Q: What is the target, and where does the binder sit on it?

A: The target is a DUF4440 domain-containing protein from a Blastocatellia bacterium; DUF marks a domain of unknown function. The binder is a nanobody, which reaches the target through three loops, CDR1 to CDR3. Both structures and binding outcomes here come from computation: models generated the interfaces and scoring them gave the predictions, with nothing measured. Residues are numbered sequentially along each chain, not by an antibody scheme.

Target sequence: MKSIFAAAALITVLSLCNLTDKLKPSANSNDRQTTTAEKENSEADREAVKNELMKLEKELTDASFAGDISVLARSIADDYVGTGADGSTQTKNQLLASTKPDKVTKSWTITDAQLVSLSKDSAVLTYVQTQLLRNGRTFRARITDTFVKRDGHWLIQAEQQTIMK

Starting binder sequence: QVQLQESGGGLVQAGGSLRLSCAASGNTLLIYTMGWYRQAPGKEREFVASITDDGSTKYADSVKGRFTISRDNAKNTVYLQMNSLKPEDTAVYYCAVGKIRIGLFSRDPDYWGQGTQVTVSS

Co-folded model of the target and the binder:
Amino acid sequence: MKSIFAAAALITVLSLCNLTDKLKPSANSNDRQTTTAEKENSEADREAVKNELMKLEKELTDASFAGDISVLARSIADDYVGTGADGSTQTKNQLLASTKPDKVTKSWTITDAQLVSLSKDSAVLTYVQTQLLRNGRTFRARITDTFVKRDGHWLIQAEQQTIMK
Amino acid sequence: QVQLQESGGGLVQAGGSLRLSCAASGNTLLIYTMGWYRQAPGKEREFVASITDDGSTKYADSVKGRFTISRDNAKNTVYLQMNSLKPEDTAVYYCAVGKIRIGLFSRDPDYWGQGTQVTVSS
Repeated sequence: MKSIFAAAALITVLSLCNLTDKLKPSANSNDRQTTTAEKENSEADREAVKNELMKLEKELTDASFAGDISVLARSIADDYVGTGADGSTQTKNQLLASTKPDKVTKSWTITDAQLVSLSKDSAVLTYVQTQLLRNGRTFRARITDTFVKRDGHWLIQAEQQTIMK
Repeated sequence: QVQLQESGGGLVQAGGSLRLSCAASGNTLLIYTMGWYRQAPGKEREFVASITDDGSTKYADSVKGRFTISRDNAKNTVYLQMNSLKPEDTAVYYCAVGKIRIGLFSRDPDYWGQGTQVTVSS
């Protein structure tokens, strides 16, 4: 009577239906080595995701500067909100409508990338974008992007920007 | 947002001169390019001249040698000195600015003034 409701919920939440009192001692002896290996694998997995998101950032930055709307449309979430350095906001449709080939920037780089948080289906990444303008001046901004994973694909859901000195 | 205030248009005889001014105010932090476009009745808007914040200039072929663009960065103001004016220069002249893009998208692709009429009588 009680067991189906409560026990099933606990087993489902833990995803370990085989977790019994007898298995706890065996799991404990293996858990120490498994926990260490899982920590190292988890940090490697985190670094792999950071590198994947940075690759996507670079591809999207190229597309933005080139005015390539099809690339942006595939990788920006439909519920996207961008917040500009002047406090204005943009939706995905507004971003796509305003994106044209850039005539100001000669080249750009991305540095100081940090994966601020990572979960199964979300991530927050911050980085510095440095632009070399066609007149030789440099310009820098810190950009923070929120990603969501939908149908196996990372999409940008939000972006905030701050002008740097 | 950026506000653009144009001045200096008017009526002038062929061979005469006018000086247009356009002052930018408001959020001017990221202004990189300032320039002039014109539109004659029944024609598409066409480029006239532009200047970057370091003084690099570009001109339409039809105005080279007659028009000079200049800029006062401290005042966020662009000027168009128009010499040796021709009836074909008759148009509404529009000031425009371009701003630096940050991140994945443009903040403000282009800002336009309201236009000032230049009429060159023959």

The site is mostly strand surface, edged by helices and loops. It mixes greasy residues (F139, I143, I156, I163) with acidic ones (E57, E159), the basic R137 and polar N135 and Q90. In the starting model, binder CDR3 residues 100 to 106 cover much of it. L104 packs on the target's L60 and I156, and F105 on its G82 and Q90. In CDR1, Y32 packs on V104, L133 and N135; in CDR2, D53 forms a salt bridge with R137. The starting design is the first parent, the design each trial edits and is compared with.

Q: Trial 1 makes three CDR3 edits. Is binding to the target preserved, improved, or reduced following I102V, G103F and L104R?

A: Reduced, by prediction, so the parent stays. I102 packs on the target's F139, I143 and Q161; the smaller V102 keeps F139 and Q161. G103 gives a backbone H-bond to Q129, which F103 replaces with packing on I143. L104's greasy contacts give way to R104's salt bridges with E57 and E159. Those opposite charges look suitable, but the whole pose shifts, and the contacts don't show which edit costs most.

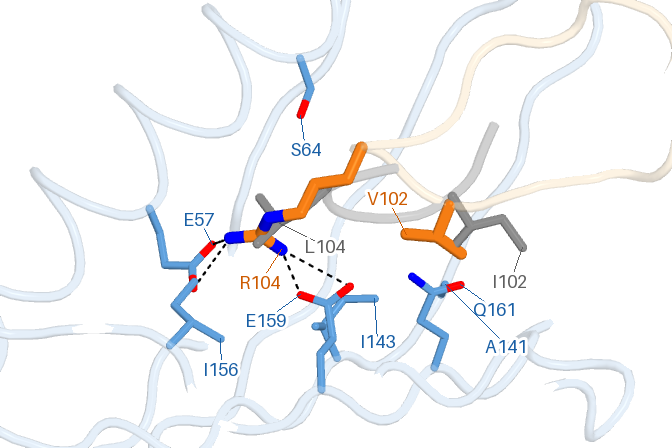
Close-up of L104R and I102V, old side chains gray, new ones orange, and target residues blue, including E57, I143, E159 and Q161. Only one of the repeated predictions is pictured each time, with dashes for its possible hydrogen bonds; only those that persist from model to model count as bonds in the text.

Q: Trial 2 also works in CDR3. Explain what G98L, R101K and L104R together do to the binding of the binder.

A: They are predicted to enhance it, and all three edits pass into the new parent. G98 has no steady contact, whereas L98 packs on the target's V104. K101 keeps R101's H-bonds to the backbone of S64 and K100, but packs on F65 instead of D102. R104 gives up L104's packing for salt bridges with E57, D145 and E159 and an H-bond to Y127. A positive side chain among three acids probably helps, though the trial doesn't separate the edits.

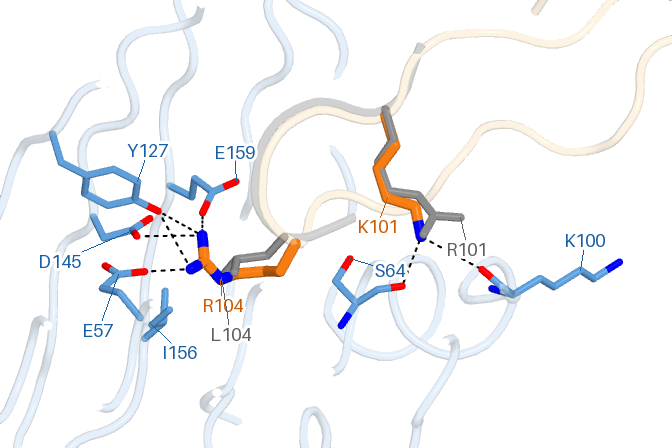
Close-up of L104R and R101K with target residues including E57, S64, D145 and E159.

Q: Trial 3 tests I102V, F105H and R107P, all in CDR3. Would this variant bind the target weaker than the parent, or stronger?

A: Stronger, most likely, and the variant becomes the parent. V102 loses I102's packing on the target's A141 and I143 but keeps F139, Q161 and the backbone H-bond to Q161. F105 packs on G82, T83, G84, Q90 and Q161; H105 keeps G84 and Q90, adds T89, and forms H-bonds to S88 and Q90. Position 107 makes only slight contact either way. A polar ring plausibly suits this polar strand better than a greasy one, but the gain belongs to the three edits jointly.

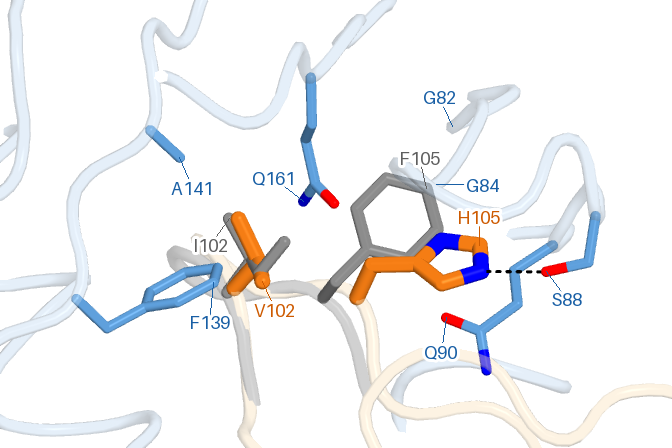
Close-up of F105H and I102V with target residues including G84, S88, Q90, F139 and Q161.

Q: Trial 4 pairs two CDR2 edits, D53P and D54Y, with R104L in CDR3. Is binding to the target preserved, improved, or reduced?

A: Reduced, and by a large margin in the prediction; the parent is kept. In it, D53 forms a salt bridge with the target's R137 and an H-bond to N135, D54 also bonds to N135, and R104 pairs with E57, D145 and E159. The variant has no reliably modelled position, so its new contacts can't be read. All three edits remove a charge, which may be part of the cost.

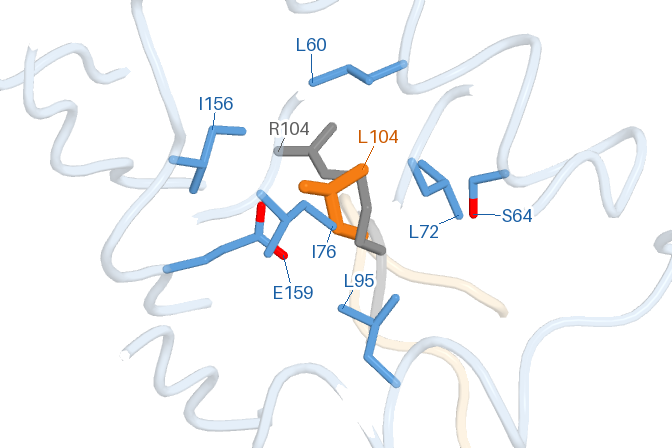
Close-up of R104L with target residues including L60, L95, I156 and E159.

Q: Trial 5 changes CDR1 with N27H and L29I, and CDR3 with I100H. Explain what these edits do to the binding of the binder.

A: They are predicted to impair it severely, and the parent doesn't change. There, N27 forms an H-bond to the target's D86, L29 packs on D86 and I163, and I100 packs on L133 and F139. The model can't settle on a pose for the variant. Histidine is more polar than isoleucine, so H100 may fit the greasy L133 and F139 poorly, but the other two edits could matter as well.

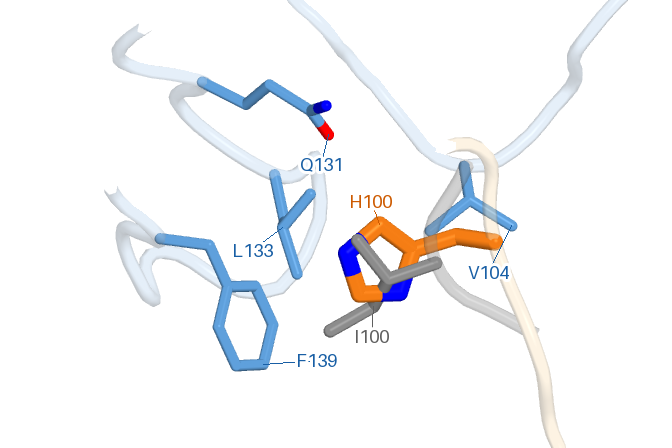
Close-up of I100H with target residues V104, Q131, L133 and F139.

Q: Trial 6 combines Y32D in CDR1 with G103W and H105W in CDR3. Would the variant bind the target weaker than the parent, or stronger?

A: Much weaker, most likely, so the parent remains. Y32 loses its packing on the target's V104, L133 and N135, while D32 gains a salt bridge with R137. W103 takes over the strand around G84 and Q90 that H105 had covered, and W105 swings to L60, L95 and I156. The pose shifts, and the new contacts are plentiful, so contacts alone don't explain so large a drop.

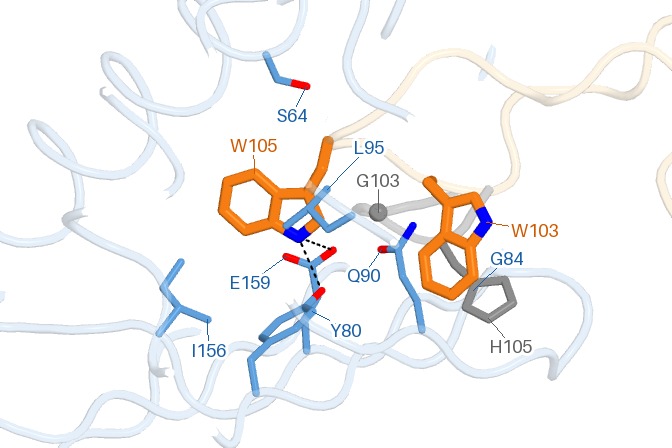
Close-up of H105W and G103W, the old binder laid onto the new pose, with target residues including G84, Q90, L95 and I156.

Q: Trial 7 tests Y32L in CDR1 with I100F in CDR3. Is binding to the target preserved, improved, or reduced?

A: Reduced, according to the prediction, and the parent holds. F100 packs on the target's L133 and F139, just as I100 does. L32 keeps only V104, losing Y32's packing on L133 and N135 and its H-bond to the backbone of N135. The loss of the aromatic ring at 32 is the likelier cause, though the two edits were not tried apart.

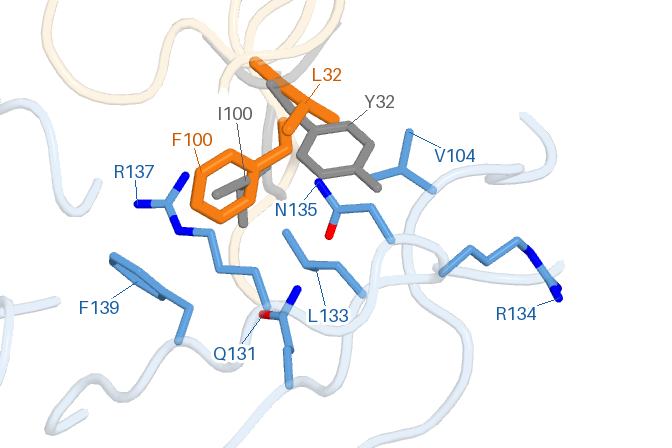
Close-up of Y32L and I100F with target residues including V104, L133, N135 and F139.

Q: Trial 8 brings together Y32Q in CDR1 and K101S and V102G in CDR3. Explain what they do to the binding of the binder.

A: They impair it badly, by prediction, and the parent stands. It has Y32 against the target's V104, L133 and N135, K101 packing on S64 and F65 with an H-bond to S64, and V102 packing on F139 and Q161. No dependable pose emerges for the variant. All three replacements are smaller side chains, so lost packing may contribute.

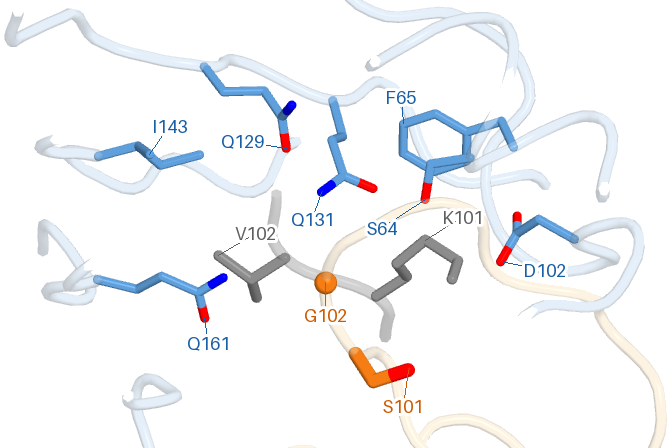
Close-up of V102G and K101S, the variant laid onto the earlier design's pose, with target residues including S64, F65 and Q161.

Q: Trial 9 makes T52A in CDR2 and R104D in CDR3. Would the variant bind the target weaker than the parent, or stronger?

A: Far weaker, most likely; the parent is unchanged. T52 only grazes the target's N135, while R104 forms salt bridges with E57, D145 and E159 and H-bonds to T61 and Y127. The variant's placement is too uncertain to read. An aspartate at 104 would put a negative charge near three acids, and the likely repulsion fits the result.

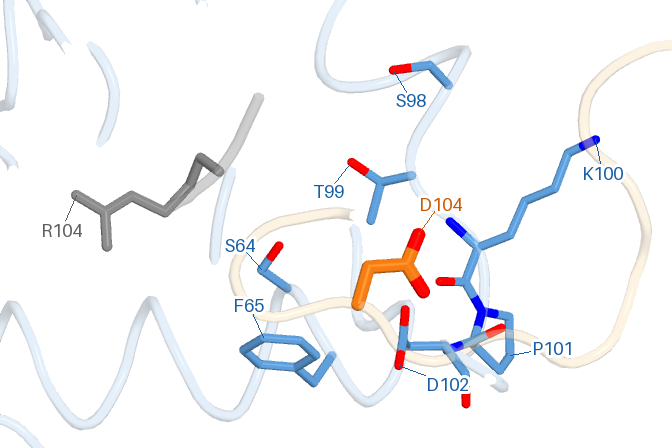
Close-up of R104D, the variant laid onto the earlier design's pose, with target residues including S64, S98, K100 and D102.

Q: Trial 10 tests S106K and D108R, near the end of CDR3. Is binding to the target preserved, improved, or reduced?

A: Reduced, with a large predicted drop, and the parent carries on. S106 forms backbone H-bonds to the target's Q90 and S98 and packs on S98; K106 keeps only the bond to Q90. D108 has slight contact with Q94 and S98, and R108 has none that is steady. Nearby, R104 loses its packing on L95 and its H-bond to Y127. The bulkier lysine may disturb a close fit, but these losses seem modest beside the size of the drop.

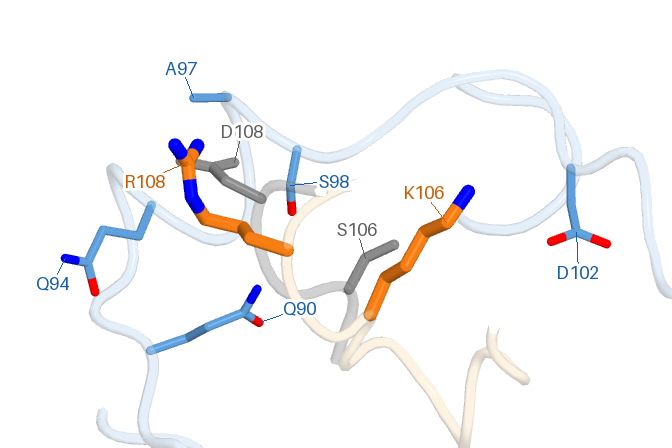
Close-up of S106K and D108R with target residues including Q90, Q94 and S98.

Q: Trial 11 pairs Y32F in CDR1 with S56H in CDR2. Explain what these edits do to the binding of the binder.

A: They are predicted to leave it about unchanged, so the parent is retained. F32 keeps Y32's packing on the target's V104, L133 and N135 but loses the H-bond to the backbone of N135. S56 makes only slight contact with N135, and H56 makes none that lasts. The aromatic ring at 32 therefore seems to matter more than the hydroxyl.

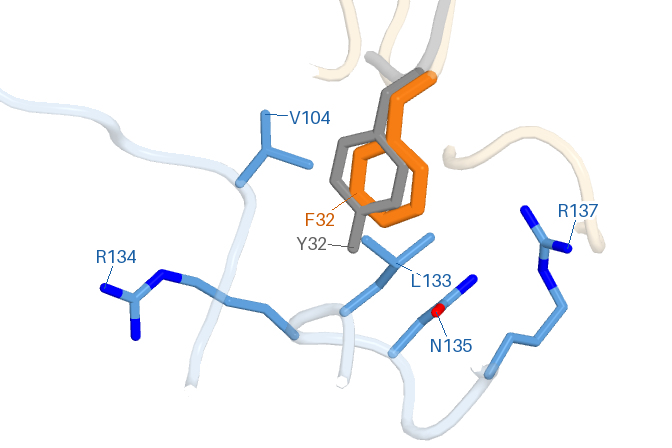
Close-up of Y32F with target residues including V104, L133 and N135.

Q: Trial 12 tests D53Q in CDR2 with S106G in CDR3. Would the variant bind the target weaker than the parent, or stronger?

A: Much weaker, most likely, leaving the parent in place. There, D53 forms a salt bridge with the target's R137 and an H-bond to N135, while S106 packs on S98 and gives backbone H-bonds to Q90 and S98. The variant's pose is unreliable. Glutamine has no charge to pair with R137, a plausible part of the loss, though S106G may share it.

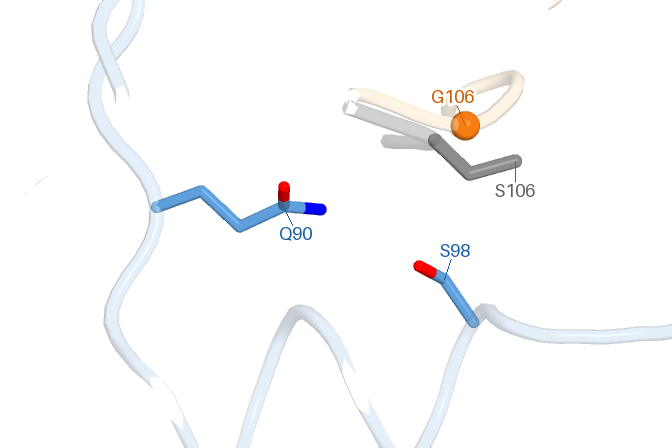
Close-up of S106G with target residues Q90 and S98.

Q: Trial 13 makes three CDR3 edits: G103F, H105F and P107R. Is binding to the target preserved, improved, or reduced?

A: Reduced, again by a wide predicted margin, and the parent persists. In it, G103 gives a backbone H-bond to the target's Q129, H105 forms H-bonds to S88 and Q90, and P107 makes slight contact around them. The variant yields no trustworthy pose. Phenylalanine can't replace histidine's side-chain H-bonds, which may be one cost among several.

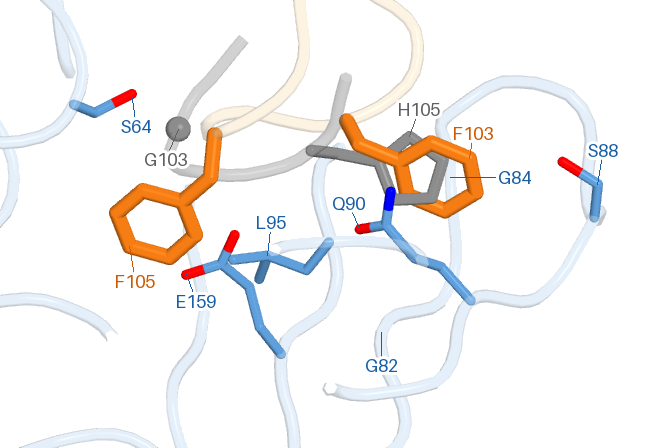
Close-up of H105F and G103F with target residues including G84, S88 and Q90.

Q: Trial 14 tests V102H, G103W and D108Q in CDR3. Explain what these edits do to the binding of the binder.

A: They are predicted to impair it greatly, and the parent survives. V102 packs on the target's F139 and Q161 and gives a backbone H-bond to Q161, G103 gives one to Q129, and D108 has only slight contacts. The variant can't be placed with confidence. Two much larger side chains arrive side by side, so crowding is a possible cause.

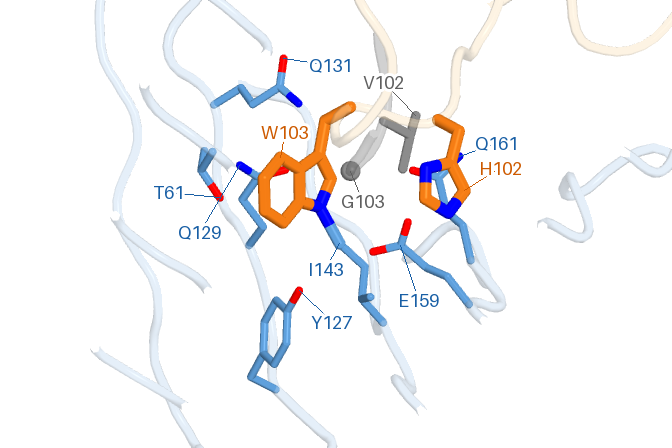
Close-up of G103W and V102H with target residues including Y127, Q129, I143 and Q161.

Q: Trial 15 combines D54N in CDR2 with G103L in CDR3. Would the variant bind the target weaker than the parent, or stronger?

A: Stronger, most likely, and both edits are carried into a new parent. N54 keeps D54's H-bond to the target's N135 and adds one to that residue's backbone. L103 packs on T61, Y127, Q129 and I143, where G103 offered only a backbone H-bond to Q129; its own backbone now bonds to S64 and Q131. A medium-sized greasy side chain seems to fill space that glycine left open, but D54N may also contribute.

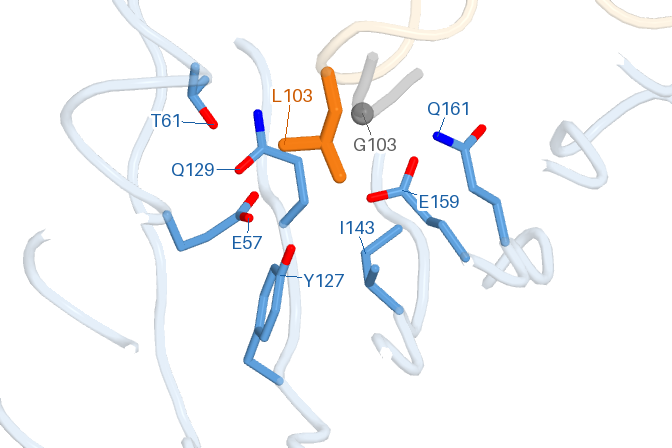
Close-up of G103L with target residues including T61, Y127, Q129 and I143.

Q: Trial 16 tests N27T in CDR1 with H105L and S106Q in CDR3. Is binding to the target preserved, improved, or reduced?

A: Reduced, and heavily so in the prediction; the parent is not replaced. N27 packs on the target's D86, H105 forms H-bonds to S88, Q90 and the backbone of G84, and S106 gives a backbone H-bond to Q90. The variant has no settled pose. Leucine can't form H105's side-chain H-bonds, which may account for some of the loss.

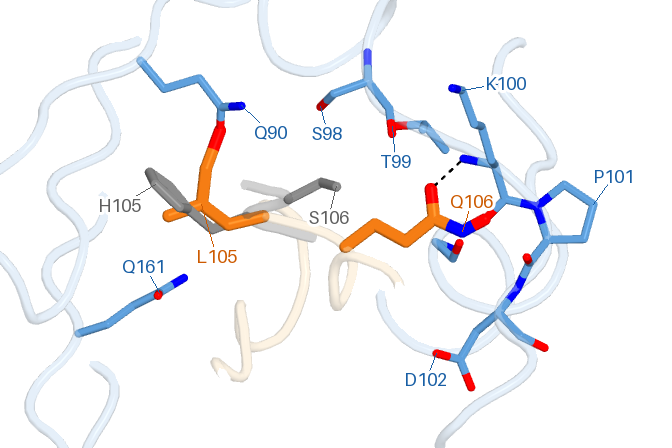
Close-up of H105L and S106Q with target residues including S64, Q90, S98 and K100.

Q: Trial 17 puts N54D in CDR2 alongside K101R and R104L in CDR3. Explain what these edits do to the binding of the binder.

A: They are predicted to impair it strongly, so the parent is kept. D54 retains an H-bond to the target's N135 but loses the one to its backbone. R101 gains a salt bridge with D102. R104's salt bridges with E57 and E159 and H-bond to T61 disappear, and L104 packs only on L60. Losing the positive charge beside two acids is the most evident cost, though the edits came together.

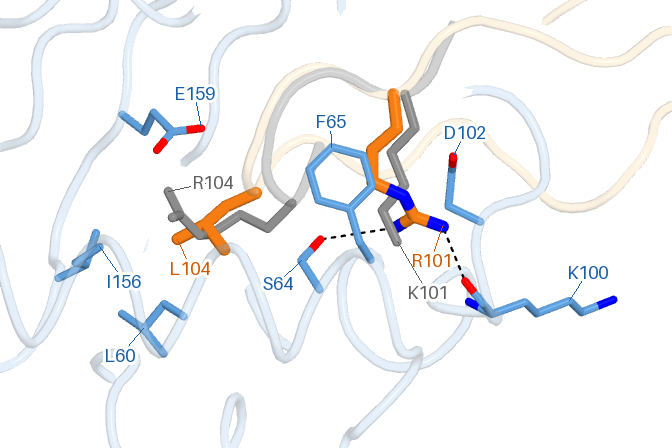
Close-up of R104L and K101R with target residues including L60, S64, D102 and E159.

Q: Which design is the overall best?

A: The variant from trial 15, which is predicted to bind far better than the start. It carries G98L, R101K, I102V, L104R, F105H, R107P, D54N and G103L.

Final binder sequence: QVQLQESGGGLVQAGGSLRLSCAASGNTLLIYTMGWYRQAPGKEREFVASITDNGSTKYADSVKGRFTISRDNAKNTVYLQMNSLKPEDTAVYYCAVLKIKVLRHSPDPDYWGQGTQVTVSS

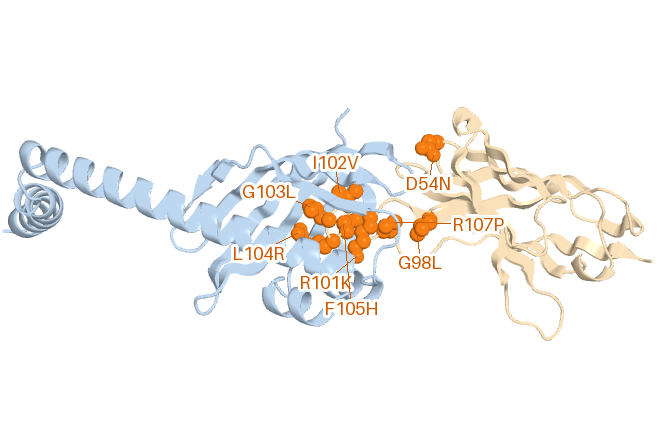
The whole final complex, target pale blue and binder pale orange, with the side chains that differ from the start as orange spheres.

Q: What does this target want from a binder?

A: The predictions favor a CDR3 that changes character along its length. Position 104 wants a positive side chain facing the target's E57 and E159: arginine came in with a gain, while leucine and aspartate came with large losses. Position 105 favors histidine, which can bond to S88 and Q90; tryptophan, phenylalanine and leucine all sat in much weaker variants. Position 103 accepts leucine over T61, Y127 and I143, whereas phenylalanine and tryptophan appeared only in losing sets. Lysine at 101, valine at 102 and the original serine at 106 are also best left alone, since every later replacement came with a large drop.

In the other loops, position 32 needs an aromatic ring against V104 and L133; tyrosine and phenylalanine look about equal. D53 suits R137, and N54 suits N135.

What to avoid is a negative charge at 104, oversized rings at 103, and loss of the charge at 53. Doubt remains throughout: every trial changed at least two residues, so no edit's effect was isolated, and whether any of these designs truly binds is unknown.